Side-chain replacements in a minibinder against a Mov34/MPN/PAD-1 family protein

The target is a Mov34/MPN/PAD-1 family protein from Cyanophyceae.

Target sequence: MMKASLTLQEHHYELLKELLQHDDGTEGAAYLLCGNSFIISDPWDRQEHHKFISYAVEKVPDEDVVSQSQLHITWKTDSFVKTLKQAKIRGLTVAIIHSHSDLLAFSEQDDLNEPDLVDLAKNRNGLDTNLLSLILMPSGEMIGRLSRKMCKV

Starting binder sequence: MNPNAQVLKVRKHYGPPLVIEIDVENEEELEEVLKYWEKRNLLEKGGEIFIHFDKEDNRVVVFIIELEQ

Here is the predicted structure of the unmutated complex.
């Protein structure tokens, strides 16, 4: 299986914390535009490595947010579509990031929502388009996952 | 659950990368620049090189991240 990693530059990571970490624990969301590089890391095992690097951070605008609490955030996809357009023009990959107050894991609702976001990204930017999903915790810890293919049902 | 998702290893790099920006005029120049840096990346063993083509600016952006700390 090909390895995948994202390297966050310090100033993008600090900005994400500023945008997403609220004193009251309310969840926030943002986008990260990533450059991507395809590297063979070891010529003997021929294992491929898909590497992403943070390129730009974009805020989910307040007017897109439908609701948010310490347990969820829901927003309209208008800004996601605009971000996808910019990513396509520049050859970048989009990451969707939201914060959790308590759980360093993707929730059941995150799992239910993600296929629709992946499909939207591919419908707009092409079937070869990847989507990254990230969670940011109050501690600053992050987890992520990569979707390369349309979900099979 | 999304059965087609895979784990993405997330890491944070403290300190600025070296950034090299290379304007290209056409597809031939682009290919030459990409081949050079891809070859350079295969030969580098003590750091990481990220190579991205910004289509809007017609610019290859190379990030070089040192692994020494």
């Amino acid at each position: 299986m090909m390895k995948a990693s994202l390297t966050l530059q310090e100033h993008h990571y600090e900005l994400l914390k500023e945008l997403l970490q609220h004193d009251d624990g309310t969840e926030g969301a943002a986008y990260l535009l990533c450059g991507n590089s395809f590297i063979i890391s070891d010529p003997w095992d021929r294992q491929e490595h898909h590497k992403f690097i943070s390129y730009a951070v974009e805020k989910v605008p307040d007017e897109d947010v439908v609701s948010q609490s310490q347990l969820h955030i829901t927003w309209k996809t208008d800004s996601f579509v605009k971000t996808l357009k910019q990513a396509k023009i520049r050859g970048l990959t989009v990451a969707i990031i939201h914060s959790h107050s308590d759980l360093l894991a993707f929730s059941e609702q995150d799992d239910l929502n993600e296929p629709d976001l992946v499909d939207l990204a591919k419908n707009r930017n092409g079937l070869d388009t990847n989507l990254l999903s990230l969670i940011l915790m109050p501690s600053g810890e992050m987890i992520g996952r990569l979707s390369r293919k349309m979900c099979k049902v | 659950m999304n059965p087609n998702a895979q784990v993405l290893k997330v890491r944070k790099h403290y300190g600025p990368p070296l950034v090299i920006e290379i304007d290209v005029e056409n597809e031939e120049e682009l290919e030459e620049v990409l081949k050079y840096w891809e070859k350079r990346n295969l030969l580098e063993k003590g750091g990481e090189i990220f190579i991205h083509f910004d289509k809007e600016d017609n610019r290859v952006v190379v990030f070089i991240i040192e692994l020494e700390q």

All structures and effects described here are computed predictions, and none was measured in an experiment.

The first candidate tried F50Y+F63P, and predicted binding dropped. Both binder phenylalanines had lain against target strands, Phe50 on Thr7 and Lys51 through Ile53, and Phe63 on Ile53 and Tyr55. The variant could not be placed reliably on the target. Proline lacks a backbone NH and may have disrupted its strand. The starting design remained the baseline.

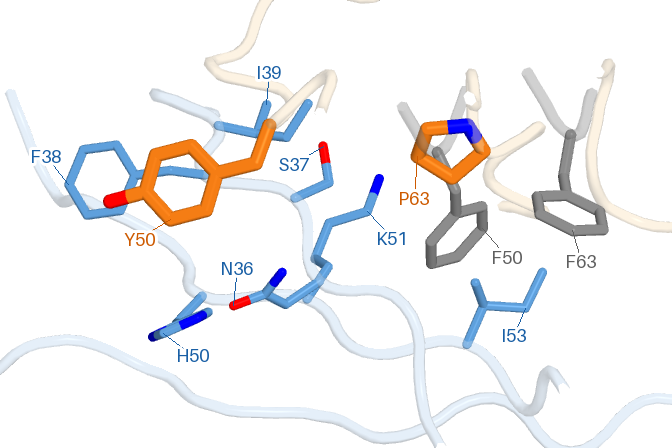
F50Y+F63P overlaid on the earlier pose near target Ser37, Lys51 and Ile53, with old side chains gray, new ones orange and target residues blue. Dashes in these pictures mark polar contacts in a single prediction; the text counts only contacts that most of the models share.

M1H+N2F left modelled binding essentially unchanged and was not kept. In the binder's opening loop, Phe2 traded hydrogen bonds with target Glu114 and Ser147 for packing around Pro115 and Arg145, while His1 made a backbone hydrogen bond to target Asp111. The gains and losses may have cancelled.

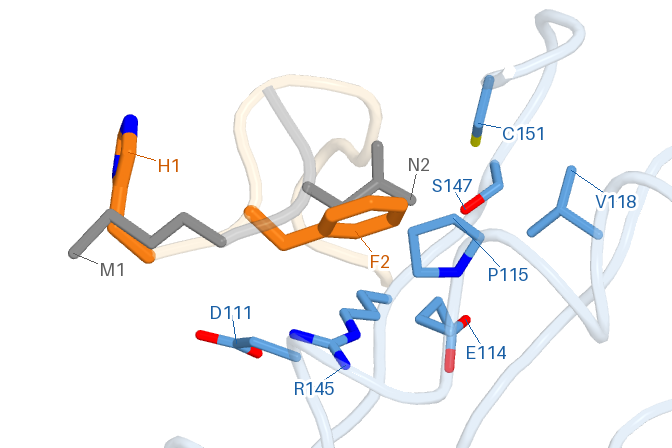
M1H+N2F beside target Asp111, Glu114, Pro115 and Arg145.

Binding was next examined for F50L+F63Q, and the result was a predicted loss. Again no dependable binding geometry emerged, so the baseline stood. Glutamine suits a strand better than proline does, which suggested that losing the aromatic rings over target Ile53 could itself be costly.

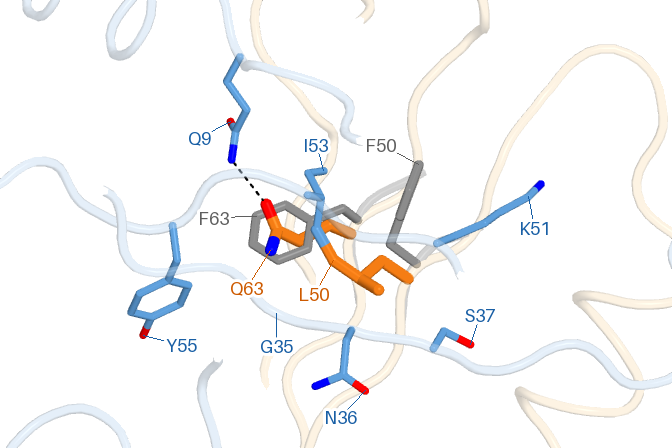
F50L+F63Q near target Lys51, Ile53 and Tyr55.

With N41D+K55P, computed binding rose, and this candidate became the baseline. Binder Asp41, in a helix, kept the contact with target Ile39 and added a salt bridge to Lys51. In a binder loop, Pro55 settled against target Arg90 and Gly91, which the lysine had only grazed, although binder Asp54 lost its hydrogen bond to target Tyr55. Both replacements plausibly suited the positive charges nearby, one adding an acid and the other removing a base.

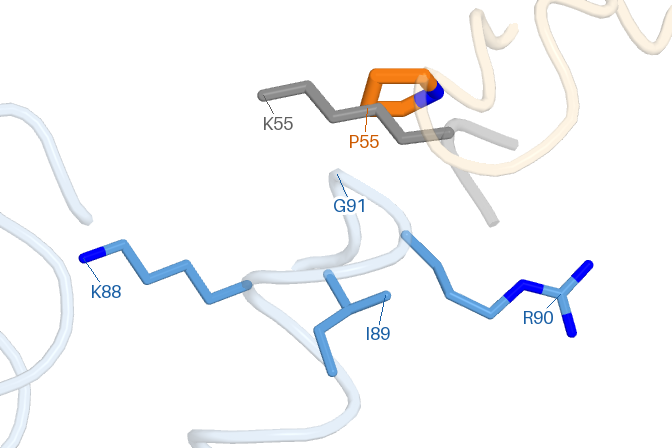
K55P beside target Ile89, Arg90 and Gly91.

Y14F+I65Q weakened predicted binding and was dropped. Binder Phe14 added target Tyr13 to its contact with Glu10, and Gln65, on a strand, found a hydrogen bond to target Ser37. However, binder Gly15 and Pro17 lost their hold on target Glu10 and Gln9. New contacts from binder Leu18 apparently did not compensate.

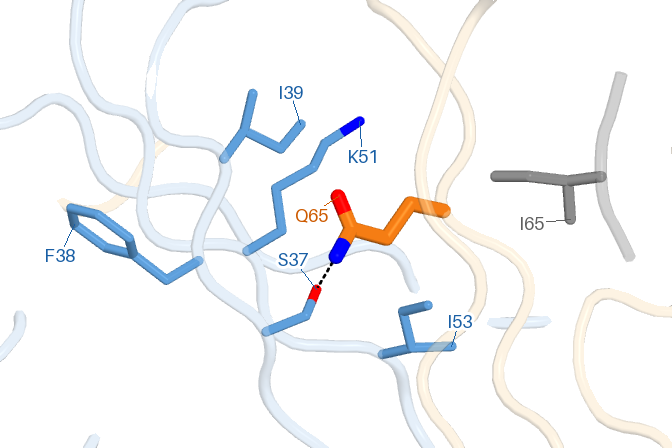
I65Q near target Ser37, Ile39 and Ile53, with the old binder overlaid on the new pose.

For N2Y+D54Q, the computed result was a loss against the baseline, which stayed in place. Binder Tyr2 rested on target Pro115 instead of bonding to Glu114. Gln54, on a binder strand, exchanged a salt bridge with target Arg90 for a hydrogen bond to Tyr55. Since an aromatic residue had been tolerated at position 2, the lost charge was the likelier cause.

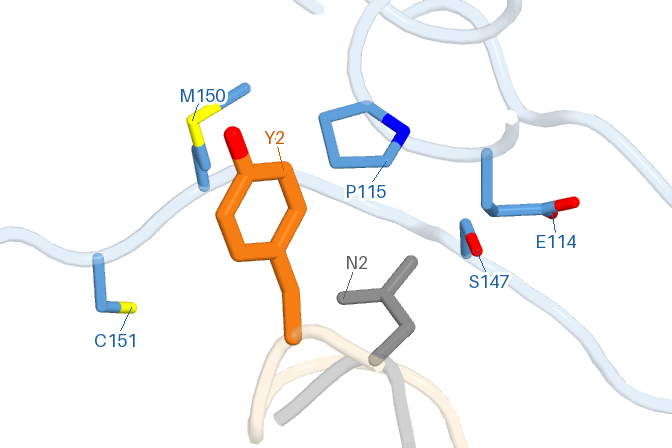
N2Y near target Glu114, Pro115 and Ser147.

The next candidate tried K12V+D57E; predicted binding rose, and both replacements were carried forward. Binder Lys12 had touched target Tyr13 and hydrogen-bonded to the Gly140 backbone. Val12 gave up that bond but packed against both Tyr13 and Leu8 of the target. Valine favors strands and suits such nonpolar neighbors, making it the more plausible contributor, since binder Glu57 did not hold the loop's salt bridge to target Arg90.

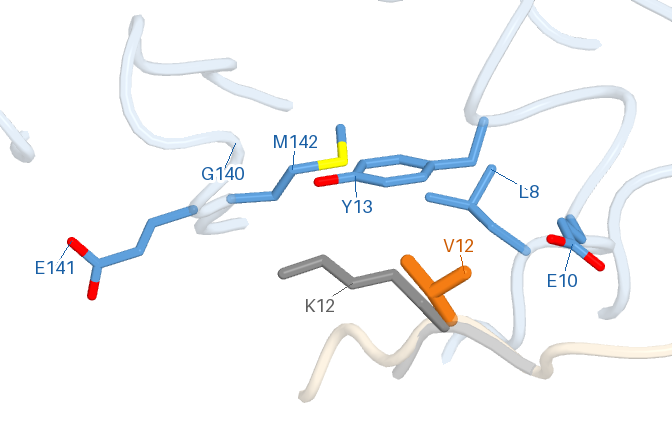
K12V beside target Leu8, Tyr13 and Gly140.

M1N+N4D made no clear difference to expected binding and was set aside. Binder Asn1 formed a backbone hydrogen bond to target Asp111, while Asp4, like the asparagine before it, only brushed target Met150 and Cys151.

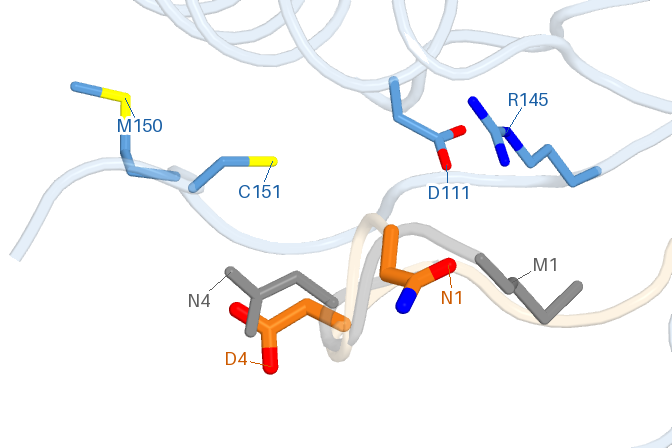
M1N+N4D near target Asp111, Met150 and Cys151.

When R11Q+H13L was examined, the prediction was parity with the baseline, which was retained. Both binder positions paired with the target's Leu6 to Glu10 stretch through backbone hydrogen bonds, which these side chains could leave intact. Gln11 also reproduced the arginine's contacts with target Thr7.

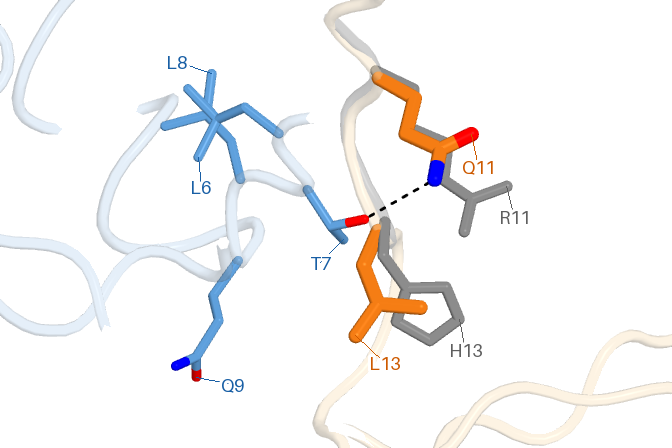
R11Q+H13L along target Leu6 to Gln9.

With K9R+H13L, modelled binding held steady, and neither replacement was adopted. Binder Arg9 preserved the backbone pairing with target Ala4 and Leu6 and the contact with Ser5. As in the previous candidate, binder Val12 slipped off target Leu8 without evident cost.

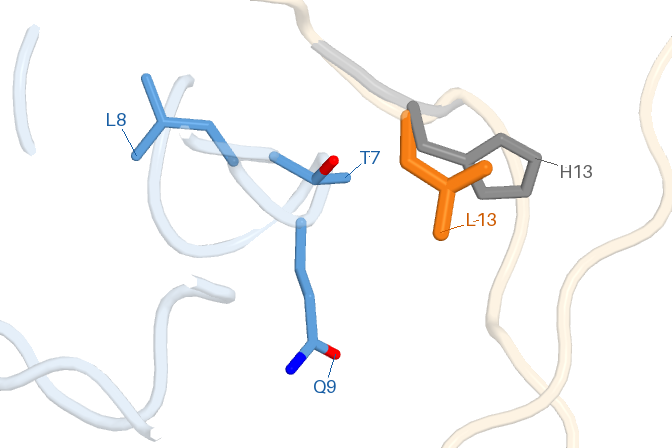
H13L near target Thr7, Leu8 and Gln9.

E48D+F50L left predicted binding about the same, so the baseline did not change. On the binder strand, the shorter Asp48 still formed a salt bridge with target Lys51. Leu50 lost target Thr7 and Phe52 but kept Lys51 and Ile53. That tolerance pointed to position 63 as the likelier problem in F50L+F63Q.

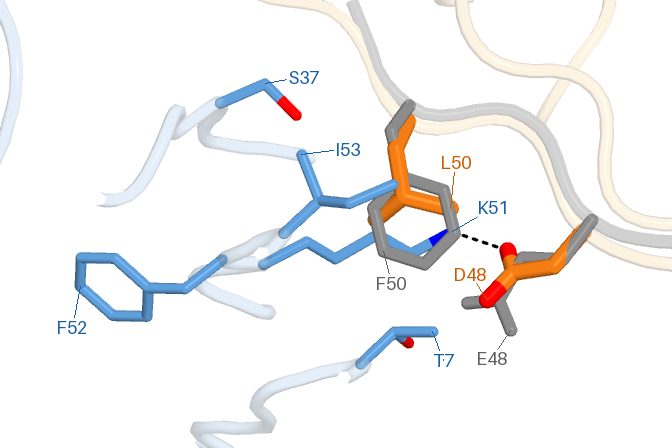
E48D+F50L near target Thr7, Lys51, Phe52 and Ile53.

Binding was then examined for I51E+F53L, and the result was a large predicted loss, so it was discarded. Binder Ile51 had made a backbone hydrogen bond to target Ser37, whereas Phe53 had scarcely reached Arg90. Neither new residue held a lasting contact, and binder Asp41 and Ile49 lost their bonds to target Lys51. These hydrophobic side chains may have supported the binder's own fold, where a buried glutamate would be disruptive.

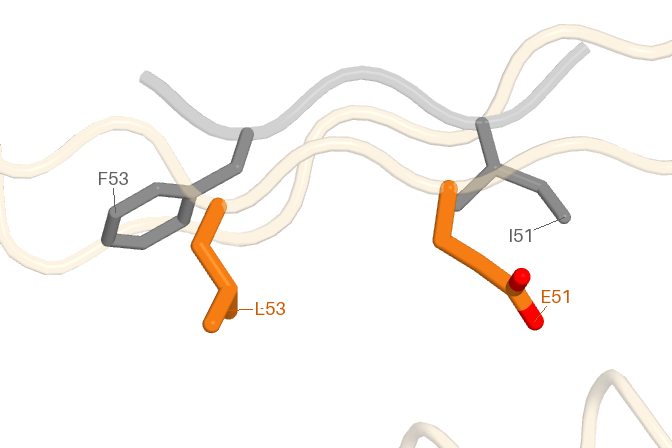
I51E+F53L with the old binder overlaid on the new pose and no target residue near enough to draw.

With E48R+D54S, computed binding fell sharply, and the baseline was kept. Binder Glu48 and Asp54 had formed salt bridges with target Lys51 and Arg90. Arg48 lay on target Ile39 instead, Ser54 made no stable contact, and the binder shifted on the target. Removing both acids while adding a positive charge probably worked against this basic surface.

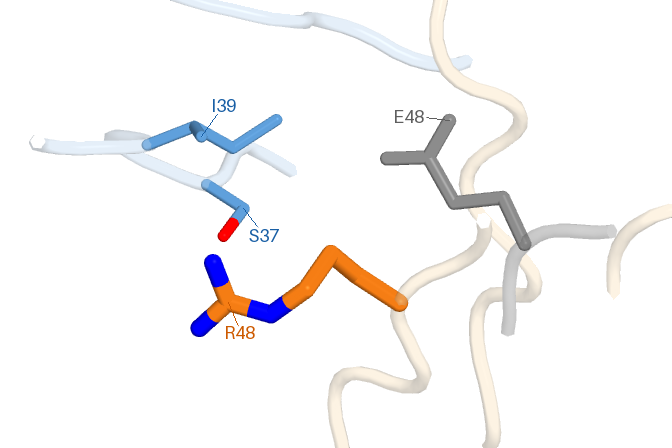
E48R near target Ser37 and Ile39, with the old binder overlaid on the new pose.

Q6W+F50L weakened modelled binding and was not retained. Binder Trp6 kept its strand pairing with target Leu146, but packing replaced the glutamine's hydrogen bonds to target Arg148 and the Met2 backbone. Leu50 again lost target Thr7. Because leucine had been tolerated there alongside Asp48, the missing polar contacts were the stronger suspect.

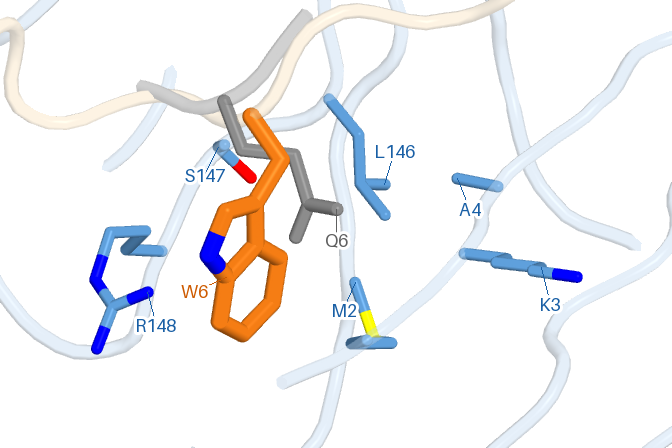
Q6W beside target Met2, Leu146 and Arg148.

For D41W+H52L, the outcome was a predicted loss relative to the baseline, which stood. Binder Trp41 gave up the salt bridge to target Lys51 and found no steady partner. On the binder strand, His52 had fitted against target Gly35, Gly91 and Leu92 while hydrogen-bonding to the Arg90 backbone. Leu52 could not make that bond and hardly reached the site. Either change could have been responsible.

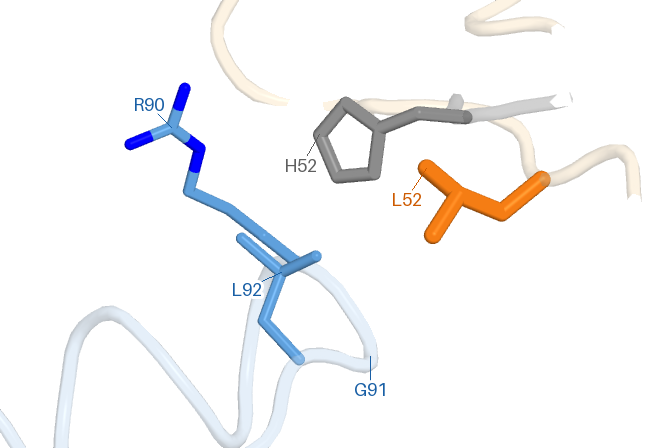
H52L near target Arg90, Gly91 and Leu92, with the old binder overlaid on the new pose.

Another candidate tried L42T+L67R; predicted binding rose, giving a new baseline. Neither binder leucine had engaged the target much. Thr42, in the helix, packed against target Ile39 and made a backbone hydrogen bond to Arg46. Arg67, in a loop, paired with target Asp42 and leaned on Trp44. Binder Lys45 also reached target Pro43, so the gain may have come from wider coverage of this target loop.

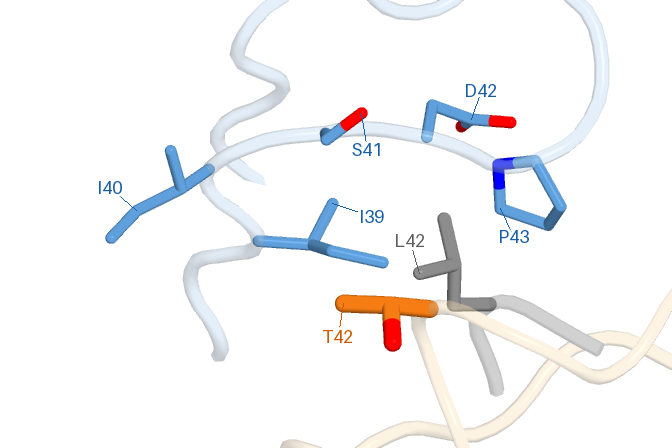
L42T beside target Ile39, Asp42 and Pro43.

E56F+R67Y strengthened predicted binding and was adopted. Binder Glu56 had touched target Ile89, whereas the phenylalanine covered both Ile89 and Arg90, as a flat ring can do against aliphatic and guanidinium groups. Binder Glu57 formed a salt bridge with target Arg90, and His52 added a hydrogen bond to the target's Asn36 backbone. Tyr67 lost the arginine's contacts, so the benefit more likely arose around position 56.

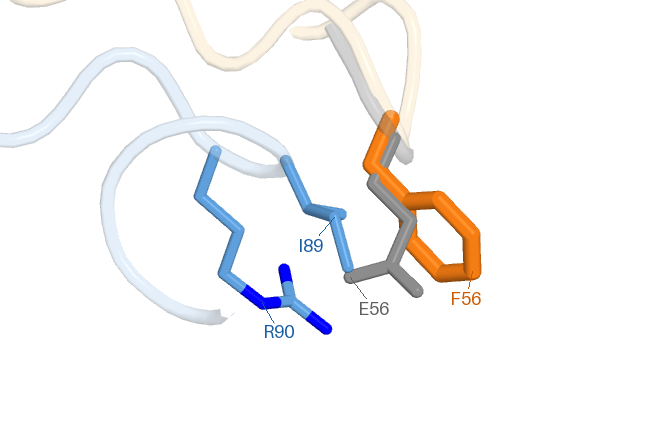
E56F beside target Ile89 and Arg90.

That candidate was the best overall, with far better predicted binding than the start. It carried K12V, N41D, L42T, K55P, E56F, D57E and L67Y.

Final binder sequence: MNPNAQVLKVRVHYGPPLVIEIDVENEEELEEVLKYWEKRDTLEKGGEIFIHFDPFENRVVVFIIEYEQ

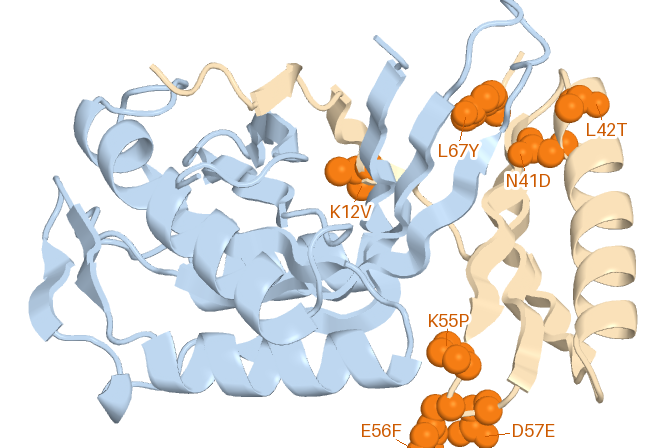
The final complex, with the target pale blue, the binder pale orange and side chains that differ from the start as orange spheres.

The predictions favor a binder that pairs its backbone with the target's Ala4 to Glu10 stretch and with Gly144 and Leu146. Along that pairing, they favor polar Gln6, tightly packed Leu8 and nonpolar Val12 on the binder, with some freedom at positions 9, 11 and 13. Target Lys51 and Arg90 appear to want acids, at binder positions 41 and 48 for the lysine and 54 for the arginine. Hydrophobic packing is favored from binder positions 50 and 63 over target Ile53, and from Pro55 and Phe56 around target Arg90. Binder His52 suits the backbone near target Gly91, and Thr42 suits target Ile39.

Because replacements came in pairs, these individual roles are inferences. The modelled losses argue against removing those acids, trading the hydrogen bonds of binder Gln6 or His52 for hydrophobic bulk, putting a charge at position 51, or placing proline or glutamine at position 63.